# Mutating a minibinder against a JAB domain-containing protein

The binder covers a patch of its target where an exposed β-strand edge runs beside nonpolar side chains from two helical segments, with mostly acidic residues around the rim. The target is a JAB domain-containing protein from Actinomycetota, possibly a single domain of it, and the binder is a 68-residue miniprotein.

Target sequence: MLAGSTCRPTSGTRTTSKSQWNARSGGDMNLTISQAIRDELHQHAADEAPNECCGVIVFKDGTAERYVRGTNKLASPYRYELEIDPEVWFLEDDGYDLAVFHSHPETEPRPSKTDRELAGLWSGKPFLIYGLALRELRAWKIARDEVEEIELLD

Starting binder sequence: QRIVVELVFPDVSDPRARALFRAAKDLVEENGYRIIEPSARIAGGDGARFYLNIEAVLASEAEAEEEQ

Here is the predicted structure of the unmutated complex.
């Protein structure tokens, strides 16, 4: 008698792998960001103006849990180069999802040409951009050839 | 005496970055250095990369400087 042990996937298995943001549709992905975290993003942008600020927003199950300030190594009002605590990036191994944040001191919170060109470096992570002069936060899913807006909830 | 160890990856989600970074930190400390400012940096332009940096000084020198 052969003792059969079968390795079969269970139905209904959800993805729990690292950084599993949906690649195509921002409309099916909603991100929730409390006013407290929105205030932190504003304050960081205001503190660093006229330069762009940057950082990482840490999400769990679609809800922002905290904002980690980075440093813009370029110290520039037009571009950013993110420097941040390395352990932030490793949070994905512990079941968190990460989004990249930066500010536009004067312009609309929309992805620049550079943001789109560098999207692969961020491995599909959403971009949250804060327009400081406009006091407007928007979120984007960026592929090299495609930009889709993600709905932000309170 | 200061040293810098720099690990370079093609993007922020490289599956080995955590283990390699932590092993590098352990090796640096095992060789008598005190880590003073680890950082992750993302640089743009041609050849954009994900950098993990470990800056360290000899532990005896770091302790003397703090006491001064």
């Amino acid at each position: 008698m052969l003792a059969g042990s079968t390795c079969r996937p269970t139905s209904g298995t959800r993805t729990t792998s690292k950084s599993q943001w949906n690649a195509r549709s921002g409309g099916d992905m909603n991100l929730t960001i409390s006013q407290a975290i929105r205030d932190e993003l504003h304050q960081h942008a205001a503190d660093e103006a006229p330069n762009e600020c940057c950082g990482v927003i840490v999400f769990k199950d679609g809800t922002a849990e905290r904002y980690v300030r980075g440093t813009n190594k370029l110290a520039s009002p037009y571009r950013y180069e993110l420097e941040i605590d390395p352990e932030v990036w490793f949070l994905e191994d512990d079941g968190y999802d990460l989004a990249v944040f930066h500010s536009h001191p004067e312009t609309e919170p929309r992805p620049s040409k550079t943001d789109r060109e560098l999207a692969g470096l961020w491995s599909g992570k959403p971009f949250l951009i804060y327009g400081l002069a406009l006091r407007e936060l928007r979120a984007w899913k960026i592929a090299r050839d495609e930009v889709e807006e993600i709905e932000l909830l309170d | 005496q200061r040293i810098v160890v720099e690990l370079v990856f093609p993007d922020v989600s490289d599956p080995r970055a955590r283990a390699l970074f932590r092993a590098a930190k352990d090796l640096v400390e095992e060789n008598g250095y005190r880590i003073i400012e680890p950082s992750a940096r993302i640089a743009g332009g041609d050849g954009a990369r994900f950098y993990l940096n470990i800056e360290a000084v000899l532990a005896s020198e770091a302790e003397a400087e703090e006491e001064q």

All structures and rankings here are computed predictions, and none reflects a measured affinity.

At the start, the binder's second strand pairs with the target's strand edge, Ala40 forming a backbone hydrogen bond with target Ile84, and Ile42 with target Leu82. The binder's first helix covers target Phe90, its third strand meets target Trp89 and Phe90, and its loop around Val12 reaches target Leu121. Each variant is built from the best design so far and compared with it, and its mutations are carried forward only if it ranks higher.

## R22Y

Arg22, in the binder's first helix, forms a salt bridge with target Glu87. With tyrosine in its place, the variant ranks about the same as the starting design. Tyr22 lies against target Phe90, so the new aromatic contact may make up for the lost ion pair.

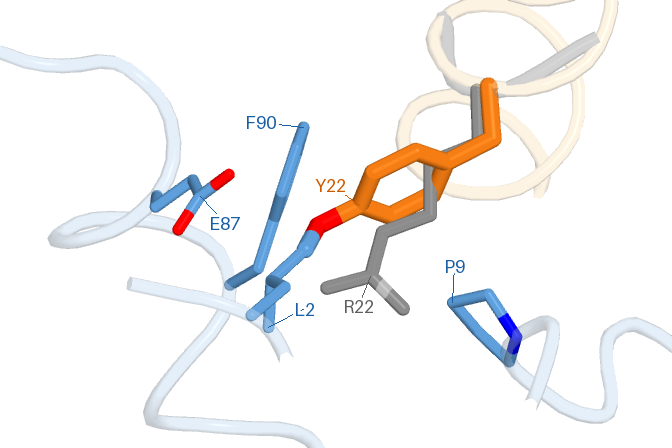
R22Y near target Glu87 and Phe90, with the old binder laid onto the new pose, the old side chain gray, the new one orange and target residues blue. Here and below, any dashes link polar atoms that lie close in one sampled model; only those that persist from model to model count as bonds in the text.

## A17I/F21V/A40W

In the binder's helix, Ala17 grazes target Phe90, and Phe21 rests on target Pro86 and Phe90. Binder Ala40 pairs with target Ile84 and sits against Pro86. The variant ranks far lower, and the binder can no longer be placed reliably. Tryptophan may be too bulky for the paired strands, or valine too small to replace the ring, but these effects cannot be separated.

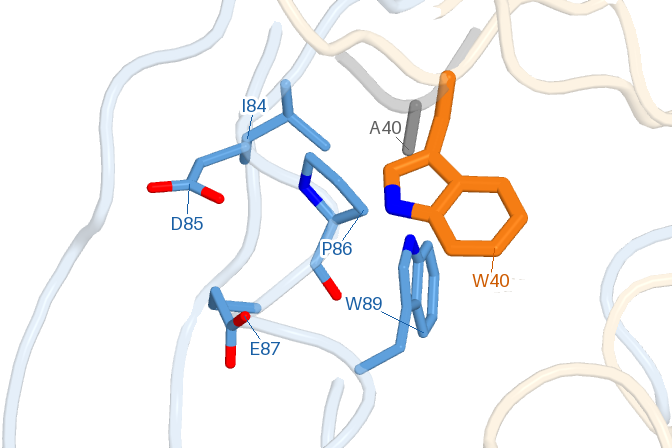
A40W beside target Ile84, Pro86 and Trp89.

## P10R/I42L

Binder Pro10 lies at the fringe of target Leu121. Binder Ile42 pairs with target Leu82 and nestles among Leu82, Trp89, Leu121 and Trp122. This variant ranks higher and becomes the best design so far.

Arg10 stays at the fringe, while Leu42 keeps the backbone bond and the contact with target Trp89. Binder Val12 now leans on target Leu121, although its loop loses hydrogen bonds. These contacts do not explain the gain. Leucine, which branches farther from the backbone, may suit the pocket better, but either mutation could be responsible.

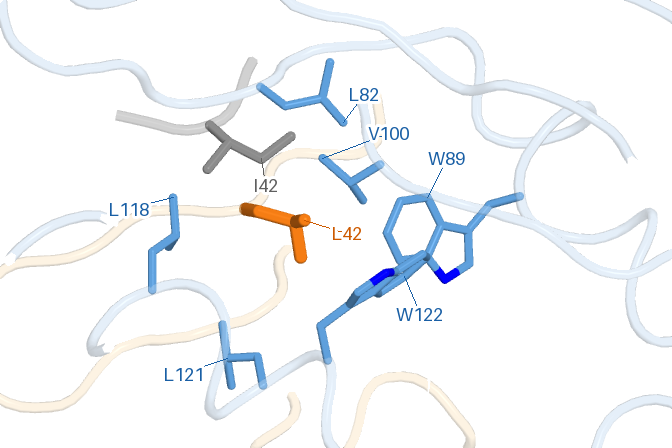
I42L among target Leu82, Trp89, Val100, Leu121 and Trp122.

## A40I/F50D

Binder Ala40 sits against target Pro86 within the strand pairing, and Phe50, on the binder's third strand, contacts target Trp89. Mutating both gives a far lower rank and no dependable model of the complex. Isoleucine could crowd the pairing, and aspartate would be costly to strip of water beside a tryptophan ring.

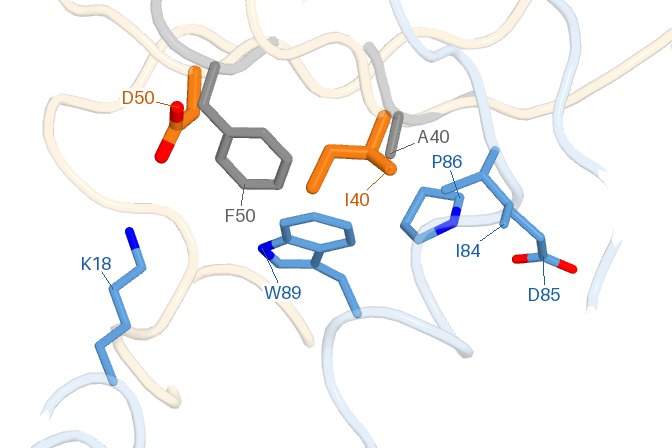
A40I and F50D with target Ile84, Pro86 and Trp89.

## R16N/R49N/L52R

Binder Arg16 has no consistent partner on the target, Arg49 only brushes target Leu121, and Leu52 rests against target Phe90. The result ranks far lower, with the binder's position left uncertain. L52R is the likeliest cause because it puts a charge into a nonpolar contact, though the other mutations may contribute.

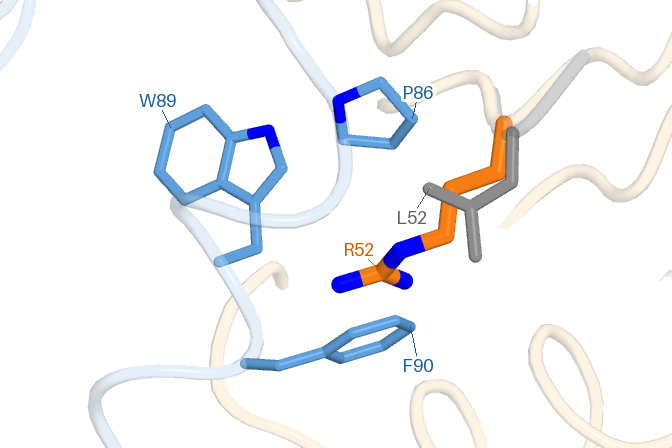
L52R near target Pro86, Trp89 and Phe90.

## D11S

Asp11, in a binder loop, makes no lasting contact with the target. Serine leaves the rank essentially unchanged and is not kept. Ser11 lightly touches target Leu121, and binder Val12 regains its backbone hydrogen bond to that residue, which is apparently too little to matter alone.

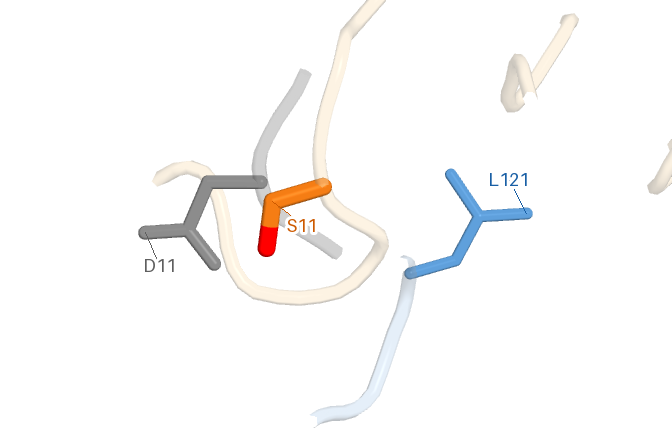
D11S beside target Leu121.

## R18G/R22E/L52I

Binder Arg18 lies along target Phe90 and Asp93 and forms a salt bridge with Asp94. Binder Arg22 pairs with target Glu87, and binder Leu52 contacts Phe90. Together the mutations rank lower.

Gly18 hardly reaches the target, Glu22 places a negative charge near target Glu87, and Ile52 shifts to target Pro86. Renewed hydrogen bonds from the binder's Val12 loop do not compensate. Since tyrosine is tolerated at position 22, the loss of Arg18 or the new repulsion seems a better explanation than the missing Glu87 salt bridge.

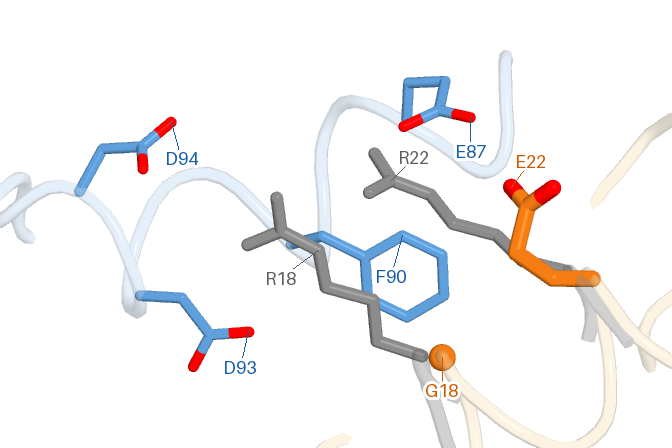
R18G and R22E with target Glu87, Phe90, Asp93 and Asp94.

## V4T

Val4, on the binder's first strand, has no regular contact with the target. The threonine variant ranks about level with the best design so far. Thr4 also stays out of the interface, and its similar shape probably preserves the strand.

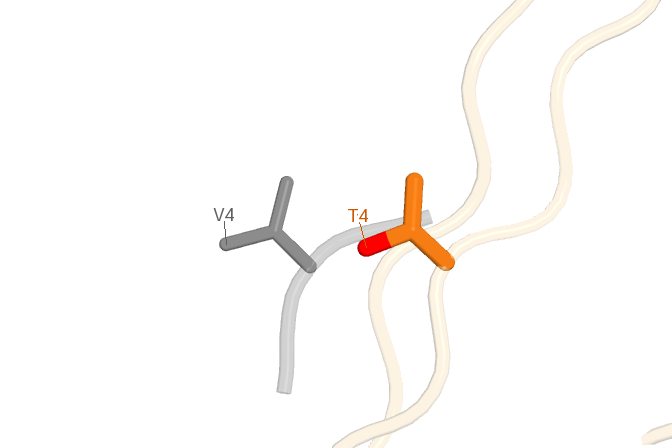
V4T, with no target residue close enough to be drawn.

## V12T/P38A/A48P

Binder Val12 contacts target Leu121 and Trp122, Pro38 meets target Pro86, and Ala48 touches target Leu121. The combination ranks higher, and all three mutations are carried forward.

Thr12 lies against target Trp89 and Leu121 and hydrogen-bonds to the Leu121 backbone through both its own backbone and its hydroxyl group. Pro48 reaches target Leu118 as well as Leu121, while Ala38 retains the Pro86 contact. Binder Ser39 loses a hydrogen bond to target Glu83. A closer fit around Leu121 plausibly explains the gain, although no single mutation can be credited.

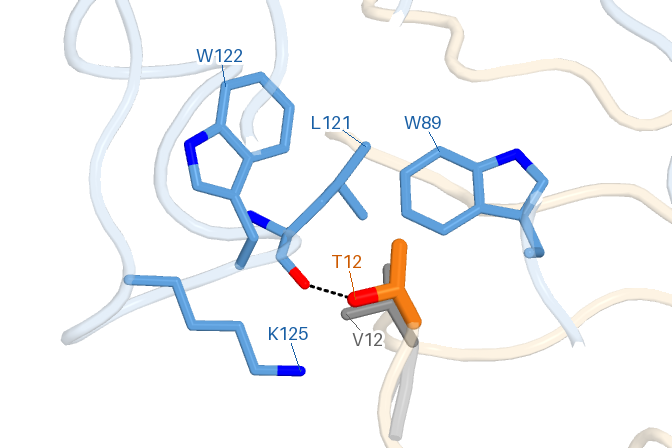
V12T with target Trp89, Leu121, Trp122 and Lys125.

## A17F/S39V/R49G

Binder Ala17 now has no stable target contact, Ser39 lies against target Glu83, and Arg49 skims target Leu121. This set ranks lower.

Phe17 reaches target Trp89, and Val39 and Gly49 keep the old neighbors. Binder Arg18 gains a salt bridge with target Glu92, but Arg22 loses its own with Glu87, and packing is lost between binder Thr12 and target Leu121 and between binder Leu42 and target Leu82. The large ring may nudge the interface out of fit, or glycine may loosen the third strand.

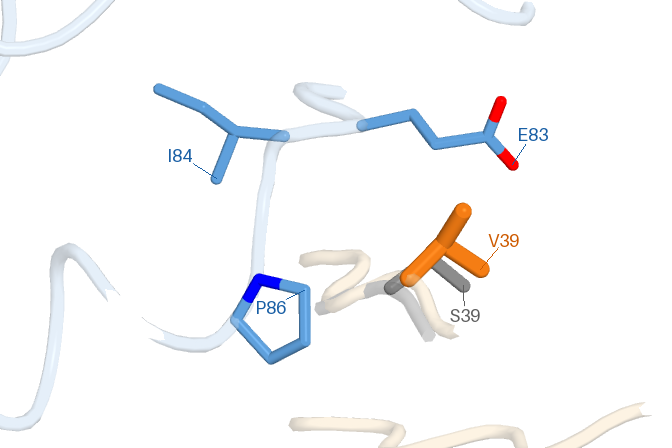
S39V near target Glu83, Ile84 and Pro86, with the old binder laid onto the new pose.

## F50Y

Binder Phe50 rests against target Trp89, and tyrosine adds a hydroxyl group to its ring. The variant ranks far lower. Tyr50 still contacts Trp89, but binder Gly44 loses its backbone hydrogen bond to target Glu81. So small a change in contacts hardly accounts for the drop. The hydroxyl may lack room or a bonding partner in these nonpolar surroundings.

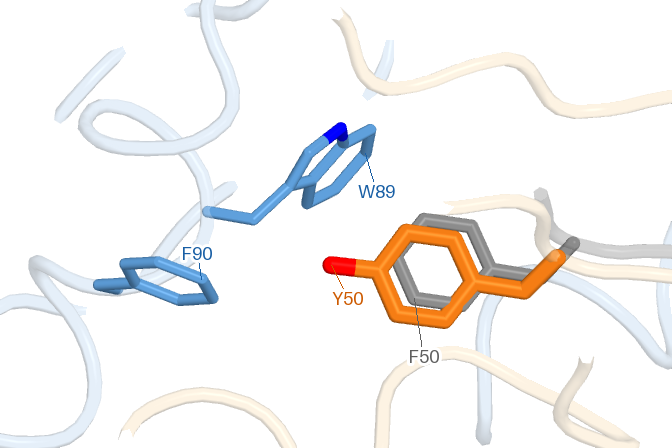
F50Y beside target Trp89 and Phe90.

## A38S/G47R/F50V

Binder Ala38 contacts target Pro86, Gly47 has no settled partner, and Phe50 contacts target Trp89. A far lower rank follows from these mutations.

Ser38 scarcely meets Pro86, Arg47 finds no partner, and Val50 touches target Leu121 instead of Trp89. Binder Asp11 and Thr12 lose their packing against Leu121, and the helix rearranges its contacts. Given the sensitivity of position 50, removal of the phenyl ring is the leading suspect.

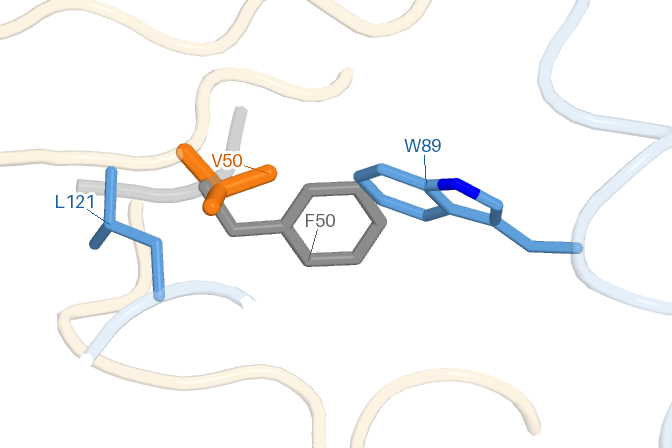
F50V with target Trp89 and Leu121.

## S39L/L42V

Binder Ser39 adjoins target Glu83, while Leu42 now fills the space among target Leu82, Trp89, Leu121 and Trp122. The double mutant ranks far lower.

Leu39 still touches Glu83. Val42 keeps the backbone bond to Leu82 but no longer packs against it, and binder Ala38 loses its contact with target Pro86. Valine probably underfills the pocket, though a larger nonpolar residue beside the acidic Glu83 may also cost something.

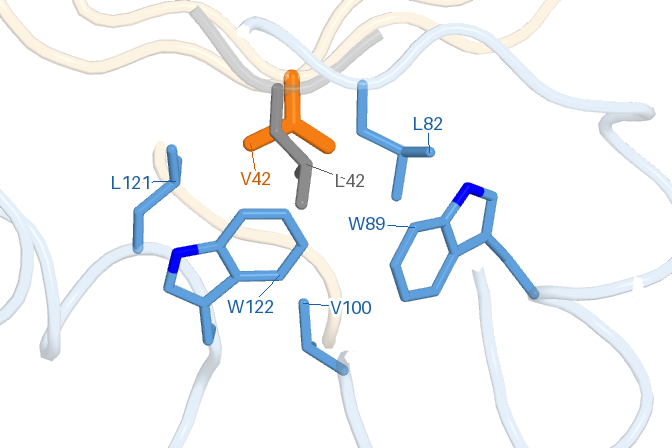
L42V among target Leu82, Trp89, Val100, Leu121 and Trp122.

## A17L

Ala17, in the binder's first helix, makes no persistent contact with the target. With leucine there, the variant ranks higher and becomes the best design so far. Leu17 reaches target Phe90, while binder Asp11 eases away from target Leu121. The gain belongs to this mutation alone, most likely because leucine suits a helix and is long enough to cover more of the aromatic ring.

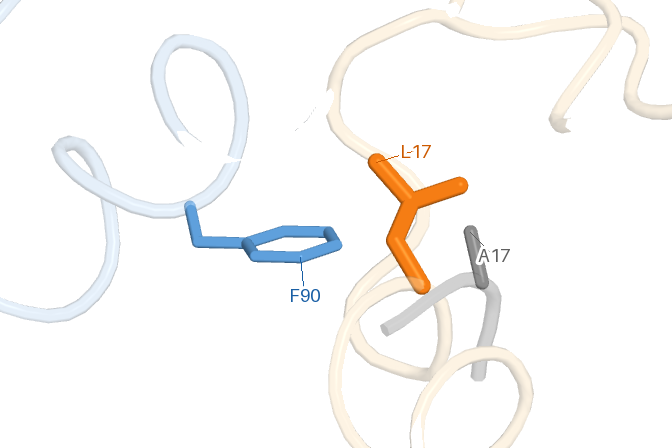
A17L beside target Phe90.

## R41G/F50I

Binder Arg41 lies along target Lys73, and Phe50 sits against target Trp89. With both replaced, the design ranks far lower.

Gly41 makes only glancing contact with target Leu82 and Glu83. Ile50 still meets Trp89, but the whole binder shifts: its helix gains salt bridges to target Glu92 and Asp93, while Thr12 and Ser13 lose hydrogen bonds to target Leu121 and Lys125. Glycine may destabilize the pairing strand, and branched isoleucine probably substitutes poorly for a flat ring.

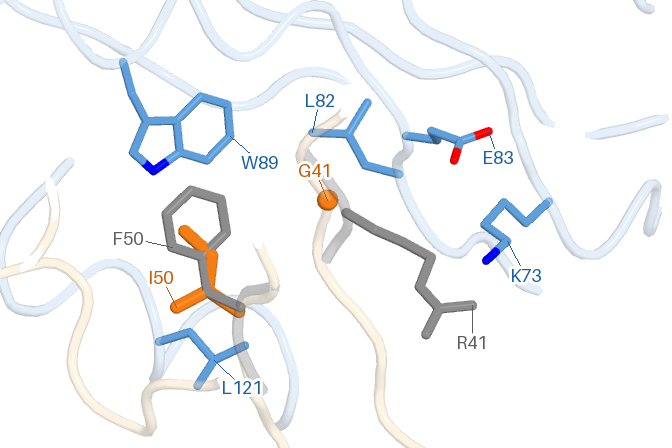
R41G and F50I with target Lys73, Leu82, Glu83, Trp89 and Leu121.

## D11S/A38W/A40K

Binder Asp11 and Ala38 are in marginal contact with target Leu121 and Pro86, respectively, and Ala40 pairs with target Ile84 while pressing on Pro86. The variant ranks far lower and yields no trustworthy arrangement of the two proteins. D11S is neutral in an earlier design, so the likely cause is bulk at position 38 or 40 holding the strands apart.

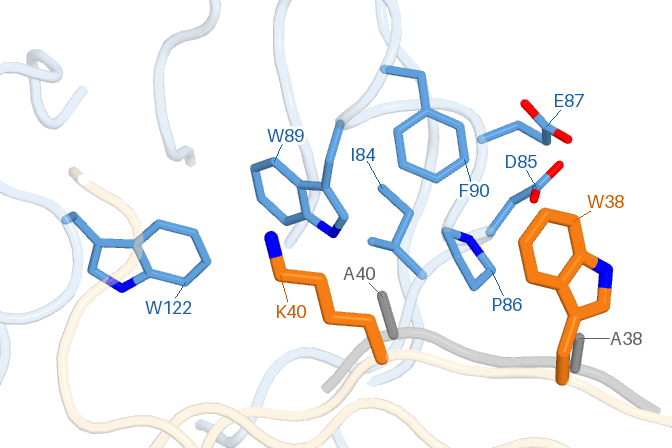
A40K and A38W near target Ile84, Pro86, Trp89 and Phe90.

## T12I/A38P/L42I

Binder Thr12 hydrogen-bonds to the backbone of target Leu121, Ala38 grazes target Pro86, and Leu42 contacts target Leu82, Trp89, Val100, Leu121 and Trp122. The mutations at 38 and 42 restore the starting residues. This combination ranks far lower.

Ile12 keeps the backbone pairing and adds contact with target Trp122, but has no hydroxyl to bond with. Pro38 rests on Pro86, and Ile42 loses touch with Val100 and Leu121. The result is consistent with a preference for Thr12 and Leu42, without showing which matters more.

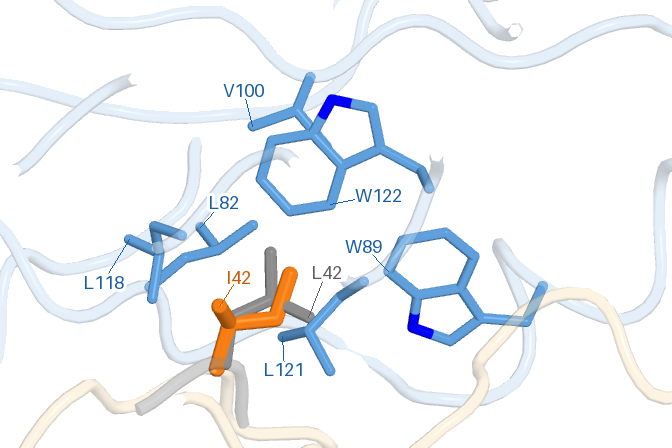
L42I among target Leu82, Trp89, Val100, Leu121 and Trp122.

## L17M

Binder Leu17 lies against target Phe90. Methionine makes no appreciable difference to the rank, so leucine stays. Met17 touches both Trp89 and Phe90 of the target, suggesting that a flexible nonpolar chain of similar size can do the same job.

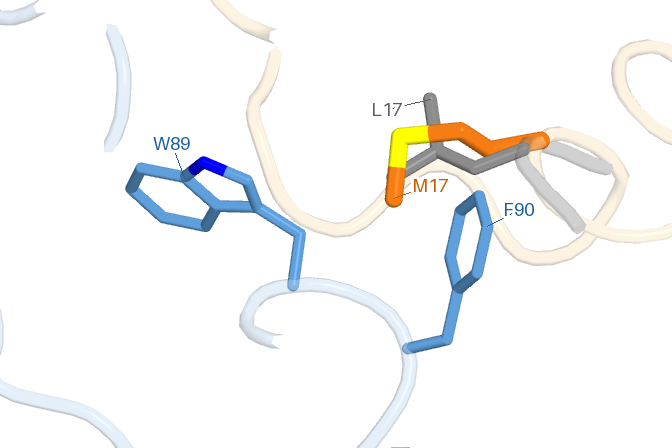
L17M beside target Trp89 and Phe90.

## L17F/R18G/A38G

Binder Leu17 and Arg18 both cover target Phe90, and Arg18 also bonds to its backbone and forms salt bridges with target Asp93 and Asp94. Binder Ala38 just reaches target Pro86. The variant ranks far lower, and its placement on the target is unresolved. Loss of Arg18 is a plausible cause, but the glycines could also weaken the fold, and Phe17 may fit poorly.

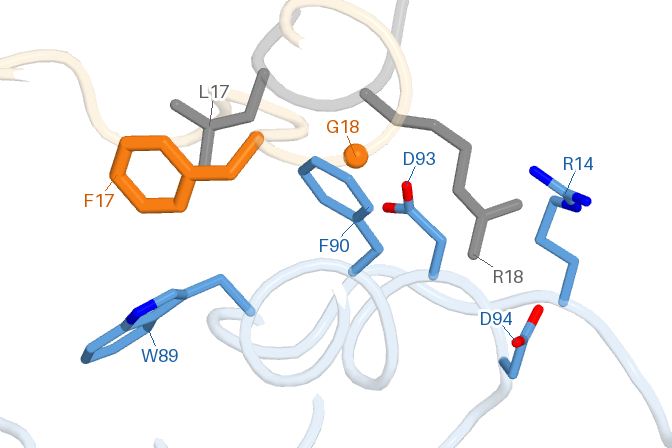
R18G and L17F near target Trp89, Phe90, Asp93 and Asp94, with the variant laid onto the earlier design's pose.

## The final design: P10R/V12T/A17L/P38A/I42L/A48P

The best design overall is the one obtained with A17L. It ranks far higher than the starting design, and its interface is predicted with confidence.

Final binder sequence: QRIVVELVFRDTSDPRLRALFRAAKDLVEENGYRIIEASARLAGGDGPRFYLNIEAVLASEAEAEEEQ

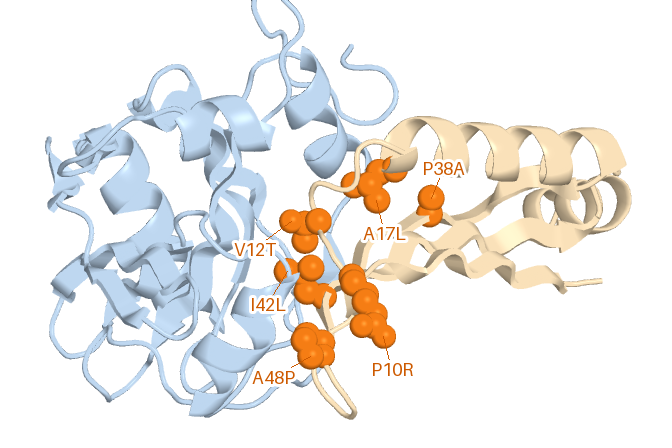
The final complex, with the target pale blue, the binder pale orange and the side chains that differ from the start as orange spheres.

## What this target wants from a binder

The predictions favor a binder strand paired with target Leu82 and Ile84, carrying a small alanine at position 40 and a leucine at 42 that reaches the pocket around target Trp89. Beside it, they favor phenylalanine at binder position 50. Every variant that replaces it ranks far lower, including tyrosine alone.

Over target Phe90, the models prefer leucine or methionine at binder position 17, alongside nonpolar Phe21 and Leu52, with Arg18 extending to target Asp93 and Asp94. Around target Leu121, they favor a hydrogen-bonding threonine at binder position 12 and proline at 48. Apart from positions 17 and 50, these preferences are inferred from combined mutations and are less certain.

Binder positions 4, 11 and 22 tolerate the single substitutions tried. The predictions argue against bulky residues at 38 and 40, β-branched residues at 42, charges at 50 and 52, an acid facing target Glu87, and new glycines in the binder's helix or strands.